Scientist: The target is the DUF3888 domain-containing protein from Lacrimispora: MINLSQNNLKDELILSLLNSYITSAINQYYNQYFNSELEVYNYENEVLDITSLNYLTVRIGVFPQIGAHNPVGYDRLTYIVDASGTAILQKYEHLASYEIPPHLKDTITKPLPRN

The starting nanobody, numbered sequentially along its chain, is: QVQLVESGGALVQPGGSLRLSCAASGFTSSLYSMRWYRQAPGKEREWVAAINIRTGFTTYEDSVKGRFTISRDDARNTVYLQMNSLKPEDTAVYYCAARPRRSRDSYSPDDVKLHWGQGTQVTVSS

The two are predicted to dock like this:
């Protein structure tokens, strides 16, 4: 029986290697909406696809979270990865905003975009 | 209709063990992640553990690491929380929460929001 987690381990590795790039991009986008930094967690993030027409390109689905694992949105990030392993953010798409628990509403400085 | 049903909550002595179950039904797409939270009376809900259903990756809150283990049974669409070396401070209502895998063409907030169970009471007391 083929272990379905083998390809998933490669995705986990990709997410781990991109973690600092993803975290930086998320907070650069969300700093306009929150007075606290957001977290990203590997158990929620997803490698959506990888293509290599002209450059190695990776698309990541990300669920930024605030406080104790409270998702605030769903975003899609597109990175070009060069031969040295440097990632360049090509596109940032905010795709969904979620309701924030009442006890965290003081962290909001500007309403999130409507869905 | 989407449902998450927790079970296995009980009264247990300090140092004892307990296994909670969270059974999921009614989801139109596969699950992406499942999580356990707990809430003691008068306190904020706190996260306990999570598992990514696709990868099997698990993560734990520091205070339960080494004592609690989250696992899954894909055949039964069920996630478990094995709790060992229980302490009085583990007393809480335990909730599971799940996130479905996003549909490829859907951007609806409901497609990716957390869904919650009703909770199961765990009491650790002599």
């Amino acid at each position: 029986m083929i272990n379905l987690s083998q390809n998933n381990l490669k995705d986990e590795l990709i997410l781990s290697l991109l973690n600092s790039y993803i975290t930086s991009a998320i907070n650069q986008y969300y700093n306009q909406y929150f007075n606290s930094e957001l977290e990203v967690y590997n158990y929620e993030n997803e490698v959506l696809d990888i293509t290599s027409l002209n450059y190695l390109t990776v698309r990541i689905g990300v669920f930024p979270q605030i406080g104790a694992h409270n998702p605030v949105g769903y975003d899609r990030l597109t990175y070009i990865v060069d031969a040295s392993g440097t990632a360049i953010l090509q596109k940032y798409e905010h795709l969904a905003s979620y309701e924030i628990p009442p006890h965290l509403k003081d962290t909001i400085t500007k309403p999130l975009p409507r869905n | 209709q989407v449902q998450l049903v927790e079970s296995g909550g009980a009264l247990v002595q300090p140092g004892g063990s307990l296994r909670l179950s969270c059974a999921a039904s009614g989801f139109t797409s596969s699950l992406y992640s499942m999580r356990w939270y707990r809430q003691a009376p008068g306190k904020e809900r706190e996260w306990v553990a999570a598992i990514n259903i696709r990868t099997g990756f698990t993560t734990y809150e520091d205070s339960v690491k080494g004592r609690f283990t989250i696992s899954r049974d894909d055949a039964r669409n069920t996630v478990y929380l094995q709790m060992n070396s229980l302490k009085p401070e583990d007393t809480a209502v335990y909730y599971c929460a799940a996130r479905p895998r996003r549909s490829r063409d859907s951007y609806s907030p409901d497609d990716v929001k957390l869904h919650w169970g009703q909770g199961t009471q765990v009491t650790v007391s002599s």

The structures and outcomes discussed here are computed predictions, plausible but not confirmed by measurement.

Does changing the binder's Ser33 to Lys, Arg54 to Glu and Phe57 to Val sacrifice predicted binding strength?

Colleague: No, predicted strength is about the same. Neither version has a reliable placement on the target, so these CDR1 and CDR2 changes offer no contacts to interpret. The starting design remains the incumbent, the best so far and the basis for the next design.

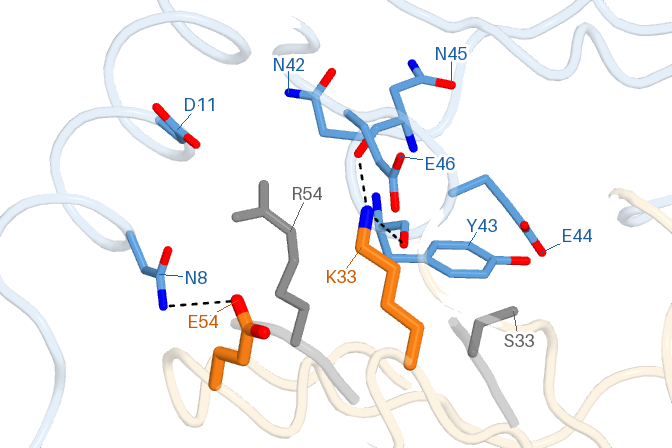
Binder Arg54 to Glu and Ser33 to Lys, old side chains gray and new ones orange, with target Asp11, Tyr43 and Glu44 in blue. Throughout, dashed lines are the polar contacts of just the one model drawn; only those that persist from model to model count as bonds in the text.

Scientist: Is Arg35 to Gln, in CDR1, predicted to be a gain-of-affinity change?

Colleague: Yes, predicted affinity improves greatly, and this becomes the incumbent. The binder now has a credible placement, with Gln35 resting against target Tyr43 and hydrogen bonding to target Glu44. The shorter, neutral side chain may fit this version of the binder better, but the uncertain starting structure prevents a direct comparison.

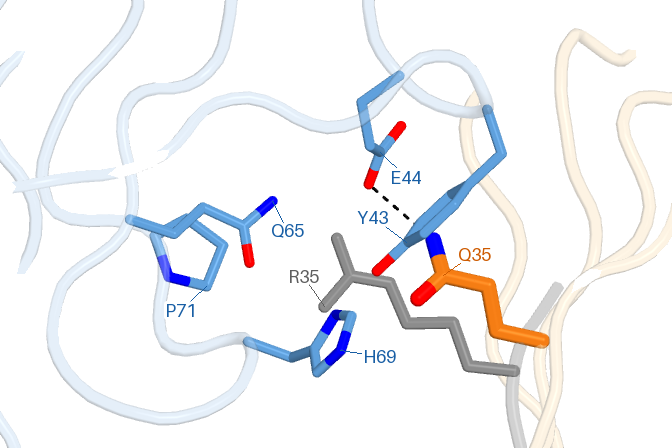
Binder Arg35 to Gln, with target Tyr43, Glu44 and Gln65.

Scientist: What is the expected effect on affinity of Leu114 to Phe, in CDR3?

Colleague: A large predicted decrease, so the incumbent stays. Leu114 only grazes target Glu44, and with Phe the binder can no longer be placed reliably. The contacts do not explain why.

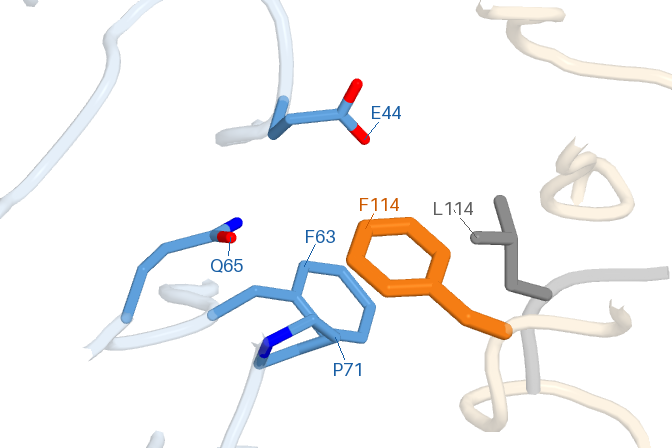
Binder Leu114 to Phe, with target Glu44, Phe63 and Pro71.

Scientist: Is a design with Gln35 to Arg, Arg102 to Val and Arg104 to Ile likely to gain or lose affinity?

Colleague: Likely to gain, and all three changes carry forward. In CDR3, Val102 gives up a salt bridge to target Glu46 but keeps its backbone hydrogen bond there and its packing against target Phe63 and Tyr74. Ile104 loses a salt bridge to target Asp49, but removes a positive charge beside target Arg59 and lies against that residue, Leu48 and Arg76. This patch may suit nonpolar side chains better.

The restored Arg35 forms a salt bridge with target Glu44 and hydrogen bonds to target Gln65 and the His69 backbone. Since removing it helped earlier, its value probably depends on the rest of the binder. No single change can take the credit.

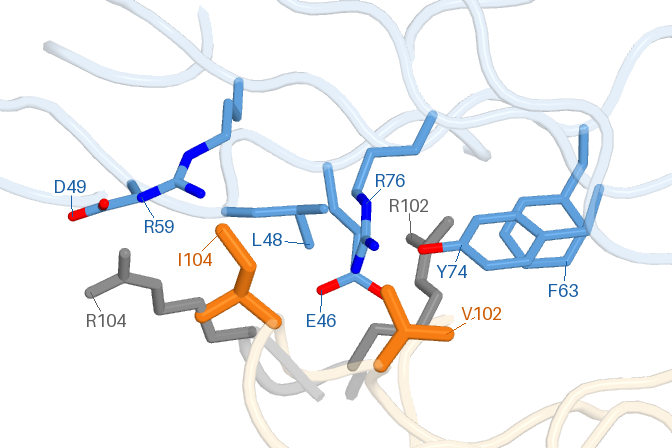
Binder Arg102 to Val and Arg104 to Ile, with target Glu46, Leu48, Arg59 and Phe63.

Scientist: After Thr55 to Ile and Leu114 to Phe, is the binder predicted to be worse than the incumbent?

Colleague: No, it is predicted to bind better and becomes the incumbent. Ile55 keeps threonine's contact with target Glu12 and adds a nonpolar one with target Leu4. Where Leu114 lies against target Pro71, the broader Phe also reaches target Glu44, Phe63 and Tyr98. The same ring fared badly before, so it may need the surrounding changes, or Ile55 may supply the gain.

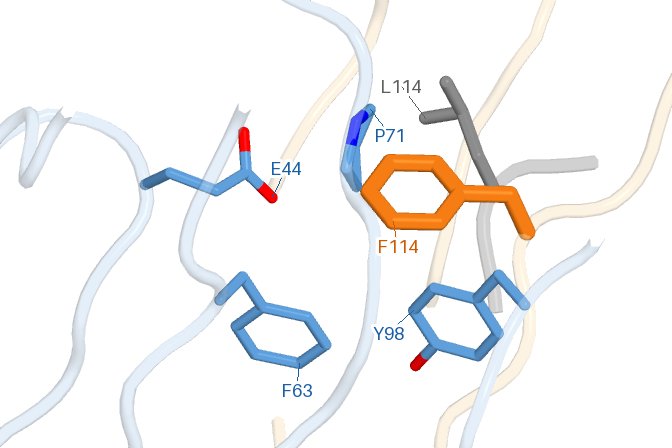
Binder Leu114 to Phe, with target Glu44, Phe63, Pro71 and Tyr98.

Scientist: Is a design with Tyr32 to Gln, Ile55 to Arg and Ser103 to Ala expected to bind less well than the incumbent?

Colleague: Yes, less well in the prediction. Gln32 hydrogen bonds to target Glu46 but lacks tyrosine's bonds to the target backbone at Tyr43 and Asn45. Arg55 trades contact with target Leu4 for a salt bridge to target Glu12, and Ala103 loses a backbone bond to target Arg76. The new polar contacts apparently fail to cover the losses.

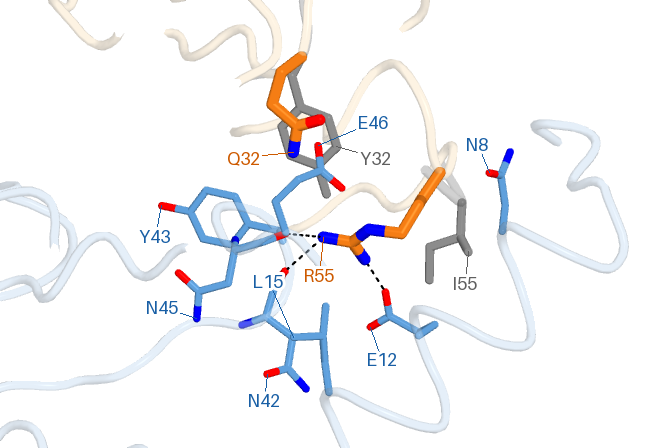
Binder Ile55 to Arg and Tyr32 to Gln, with target Glu12, Tyr43, Asn45 and Glu46.

Scientist: Do Phe57 to Asp, Val102 to Tyr and Val112 to Ala sacrifice modelled binding strength?

Colleague: Yes, a great deal of modelled strength is lost. Asp57 lets go of target Tyr43, and Tyr102 finds no lasting contact where valine fits among target Glu46, Leu48, Phe63 and Tyr74. Ala112 still meets target Tyr74 but falls short of Phe63. Lost nonpolar packing is a plausible cause, though the blame cannot be divided.

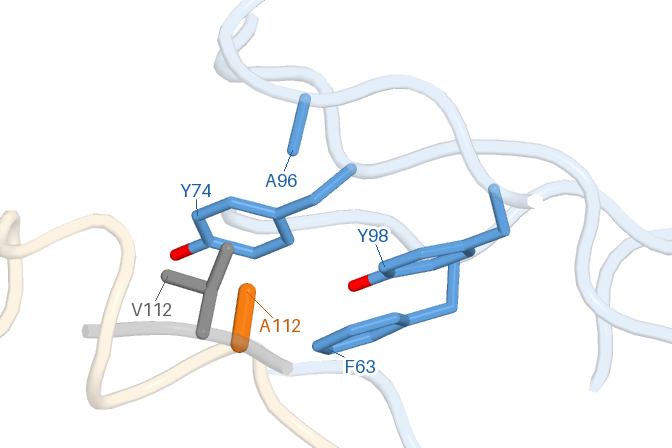
Binder Val112 to Ala, with target Phe63, Tyr74 and Tyr98.

Scientist: Do Tyr32 to Gln, Val102 to Lys and Phe114 to Tyr bring a predicted gain in affinity?

Colleague: No, they sharply reduce predicted affinity. Gln32 again loses the bonds to the target backbone. Lys102 brings a charge to a largely nonpolar patch and drops contact with target Leu48 and Phe63. Tyr114 preserves the ring's contacts and adds a hydrogen bond to target Glu44, so suspicion falls more on the other two changes.

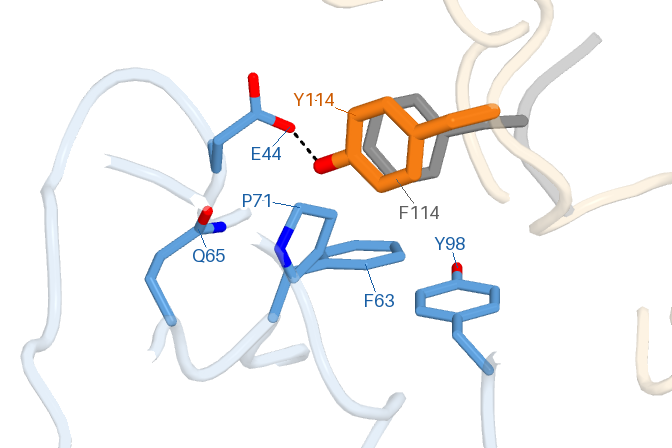
Binder Phe114 to Tyr, with target Glu44, Phe63, Pro71 and Tyr98.

Scientist: What is expected of affinity with Val102 to Pro and Val112 to Tyr?

Colleague: A steep computed decrease. Pro102 still touches target Phe63 and Tyr74, but proline has no backbone NH, and valine's hydrogen bond to target Glu46 disappears. Tyr112 meets target Leu95 and Ala96 in place of Phe63, suggesting that it is too large for valine's niche. Either change could be responsible.

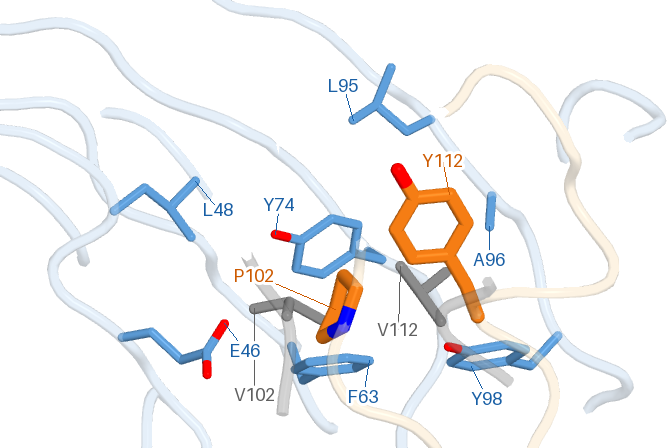
Binder Val112 to Tyr and Val102 to Pro, with target Glu46, Phe63, Tyr74 and Leu95.

Scientist: Would you expect Arg35 to Glu with Phe57 to Asp to gain or lose affinity?

Colleague: It is likely to lose a lot, and the binder sits differently on the target. Arg35's salt bridge to target Glu44 and its hydrogen bonds vanish, leaving Glu35 just brushing target His69 and Asn70. Asp57 hardly reaches target Tyr43, where Phe lay. Added negative charge probably suits this acidic region poorly.

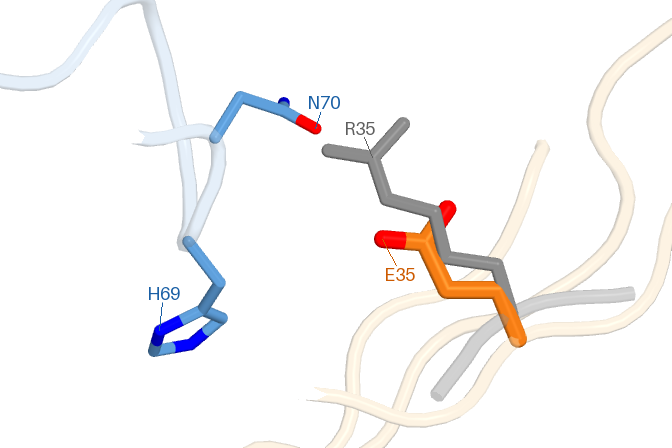
Binder Arg35 to Glu, with the old binder laid onto the new pose, beside target His69 and Asn70.

Scientist: Does Val112 to Gly alone make a worse predicted binder than the incumbent?

Colleague: Yes, it is predicted to bind worse. Glycine keeps the backbone hydrogen bond to target Tyr98 but has no side chain to set against target Phe63 and Tyr74. This isolated change suggests that valine's packing matters, although glycine may also loosen the loop.

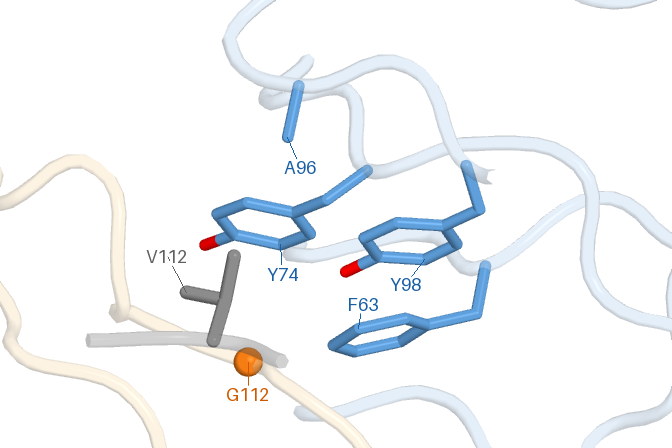
Binder Val112 to Gly, with target Phe63, Tyr74 and Tyr98.

Scientist: Is the Arg54 to Pro design modelled to bind less well than the incumbent?

Colleague: No, about as well in the model, and the incumbent stays. Arg54 has a salt bridge to target Glu12 and hydrogen bonds to the target backbone at Asn42 and Asn45, whereas Pro54 merely leans on target Asn8. Binder Ile55 gains contact with target Asn8 and Leu9, which may compensate. Polar contacts can also be worth little when water competes for them.

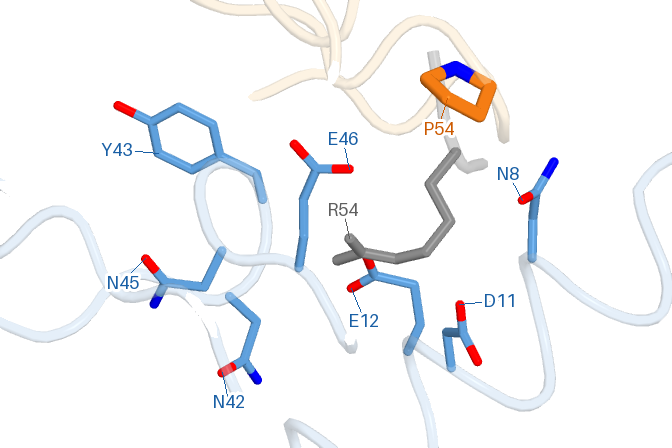
Binder Arg54 to Pro, with target Asn8, Glu12, Asn42 and Asn45.

Scientist: Does Gly56 to Val sacrifice predicted strength?

Colleague: Yes, predicted strength falls. Gly56 only skims target Ile2, and Val56 makes no persistent contact, so the interface explains little. Glycine may allow a CDR2 backbone shape that valine resists.

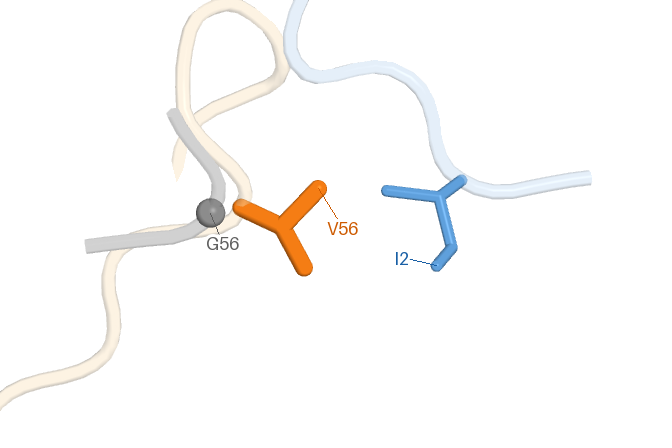
Binder Gly56 to Val, with target Ile2.

Scientist: Are Ile53 to Leu, Val102 to Gln and Pro109 to Met together predicted to raise affinity?

Colleague: No, they lower predicted affinity. Leu53 loses faint contacts with target Ile2 and Asn8. The polar Gln102 keeps most of valine's contacts but misses target Leu48. Met109 adds target Tyr98 to proline's partners, Ala96 and Asn115, while binder Tyr107 slips off target Arg76 and binder Val112 off target Phe63. CDR3 may sit less snugly overall.

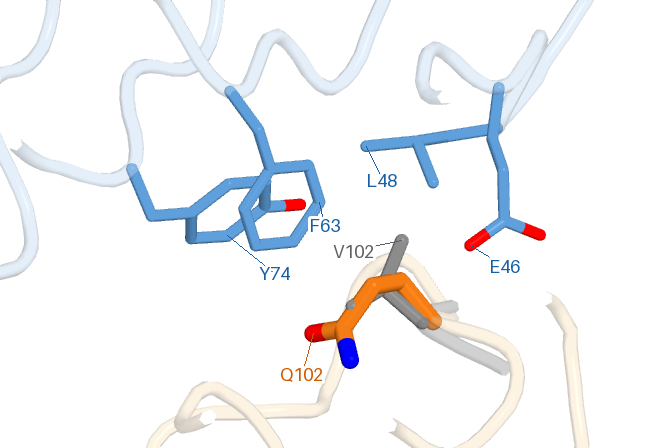
Binder Val102 to Gln, with target Glu46, Leu48, Phe63 and Tyr74.

Scientist: How is affinity expected to respond to Val102 to Gly, Ile104 to Arg and Phe114 to Leu?

Colleague: With a large predicted drop. Gly102 retains only the backbone bond to target Glu46, and Leu114 no longer reaches target Glu44 or Tyr98. Arg104 regains its salt bridge to target Asp49, which seemingly cannot offset the thinner packing over the target's aromatic patch.

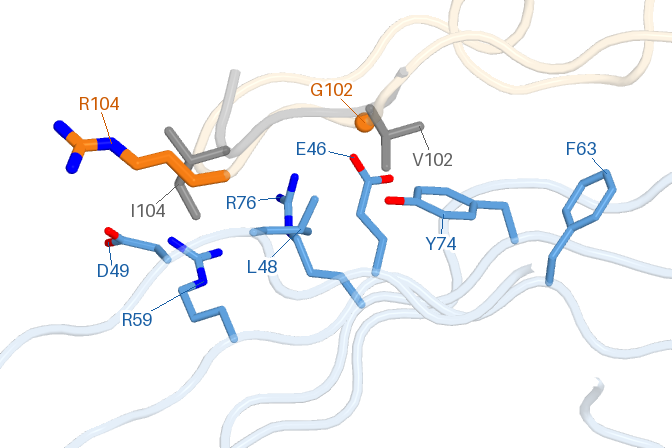
Binder Ile104 to Arg and Val102 to Gly, with target Glu46, Asp49, Arg59 and Phe63.

Scientist: Is Arg101 to Leu likely to gain or lose affinity?

Colleague: Likely to lose heavily. Arg101 forms a salt bridge with target Glu46, which leucine scarcely contacts, and binder Val102 loses its backbone bond to the same residue. Binder Arg54 picks up a salt bridge there without rescuing the design. Arg101 therefore appears both to pair the charge and to hold CDR3 in place.

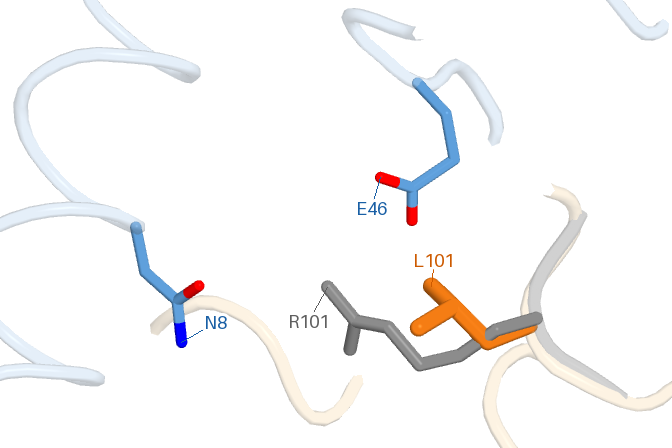
Binder Arg101 to Leu, with target Asn8 and Glu46.

Scientist: With Arg35 to Met, Arg54 to Ser and Val112 to Ile, is the binder expected to be worse than the incumbent?

Colleague: Yes, it is expected to bind far worse. Met35 loses the salt bridge to target Glu44 and the surrounding hydrogen bonds. Ser54 keeps only a backbone bond to target Asn8, and Ile112 meets target Ala96 instead of Phe63 and Tyr74. Since position 54 tolerates proline, the other changes are likelier causes, though neither is isolated.

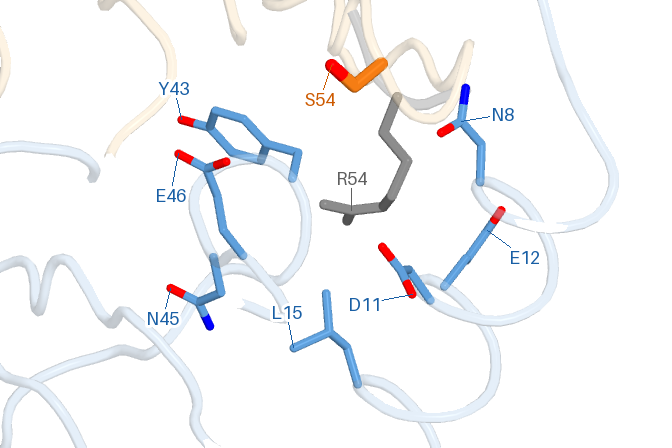
Binder Arg54 to Ser, with target Asn8, Asp11 and Glu12.

Scientist: Which design comes out best overall?

Colleague: The incumbent carrying Thr55 to Ile, Arg102 to Val, Arg104 to Ile and Leu114 to Phe, with Arg35 restored. It is predicted to bind far better than the start, through a confidently modelled interface. Its sequence is: QVQLVESGGALVQPGGSLRLSCAASGFTSSLYSMRWYRQAPGKEREWVAAINIRIGFTTYEDSVKGRFTISRDDARNTVYLQMNSLKPEDTAVYYCAARPRVSIDSYSPDDVKFHWGQGTQVTVSS

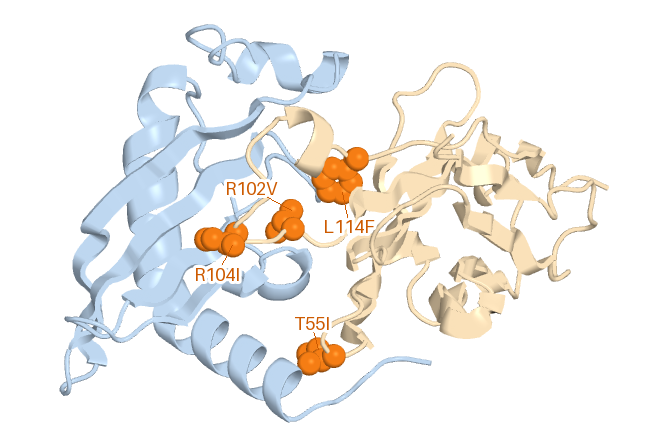
The whole final complex, target pale blue and binder pale orange, with side chains that differ from the start as orange spheres.

Scientist: What does this target want from a binder?

Colleague: The predictions favor positive charge facing target Glu44 and Glu46, supplied by binder Arg35, Arg99 and Arg101. The evidence is clearest for Arg101; Arg35 depends on context, and Arg99 is never varied.

They also favor closely fitted nonpolar side chains over target Leu48, Phe63, Tyr74 and Tyr98: valines at binder positions 102 and 112, and Phe114 once the other changes are present. Binder Ile104 avoids a like charge beside target Arg59, Ile55 reaches target Leu4, and binder Tyr32 and Phe57 engage target Tyr43. Most of these preferences rest on combined changes.

Binder position 54 has some latitude. The predictions disfavor leucine at 101, glycine at 112 and valine at 56, along with combinations that put acids at 35 and 57 or replace Val102 with something bulky, polar, rigid or too small to pack.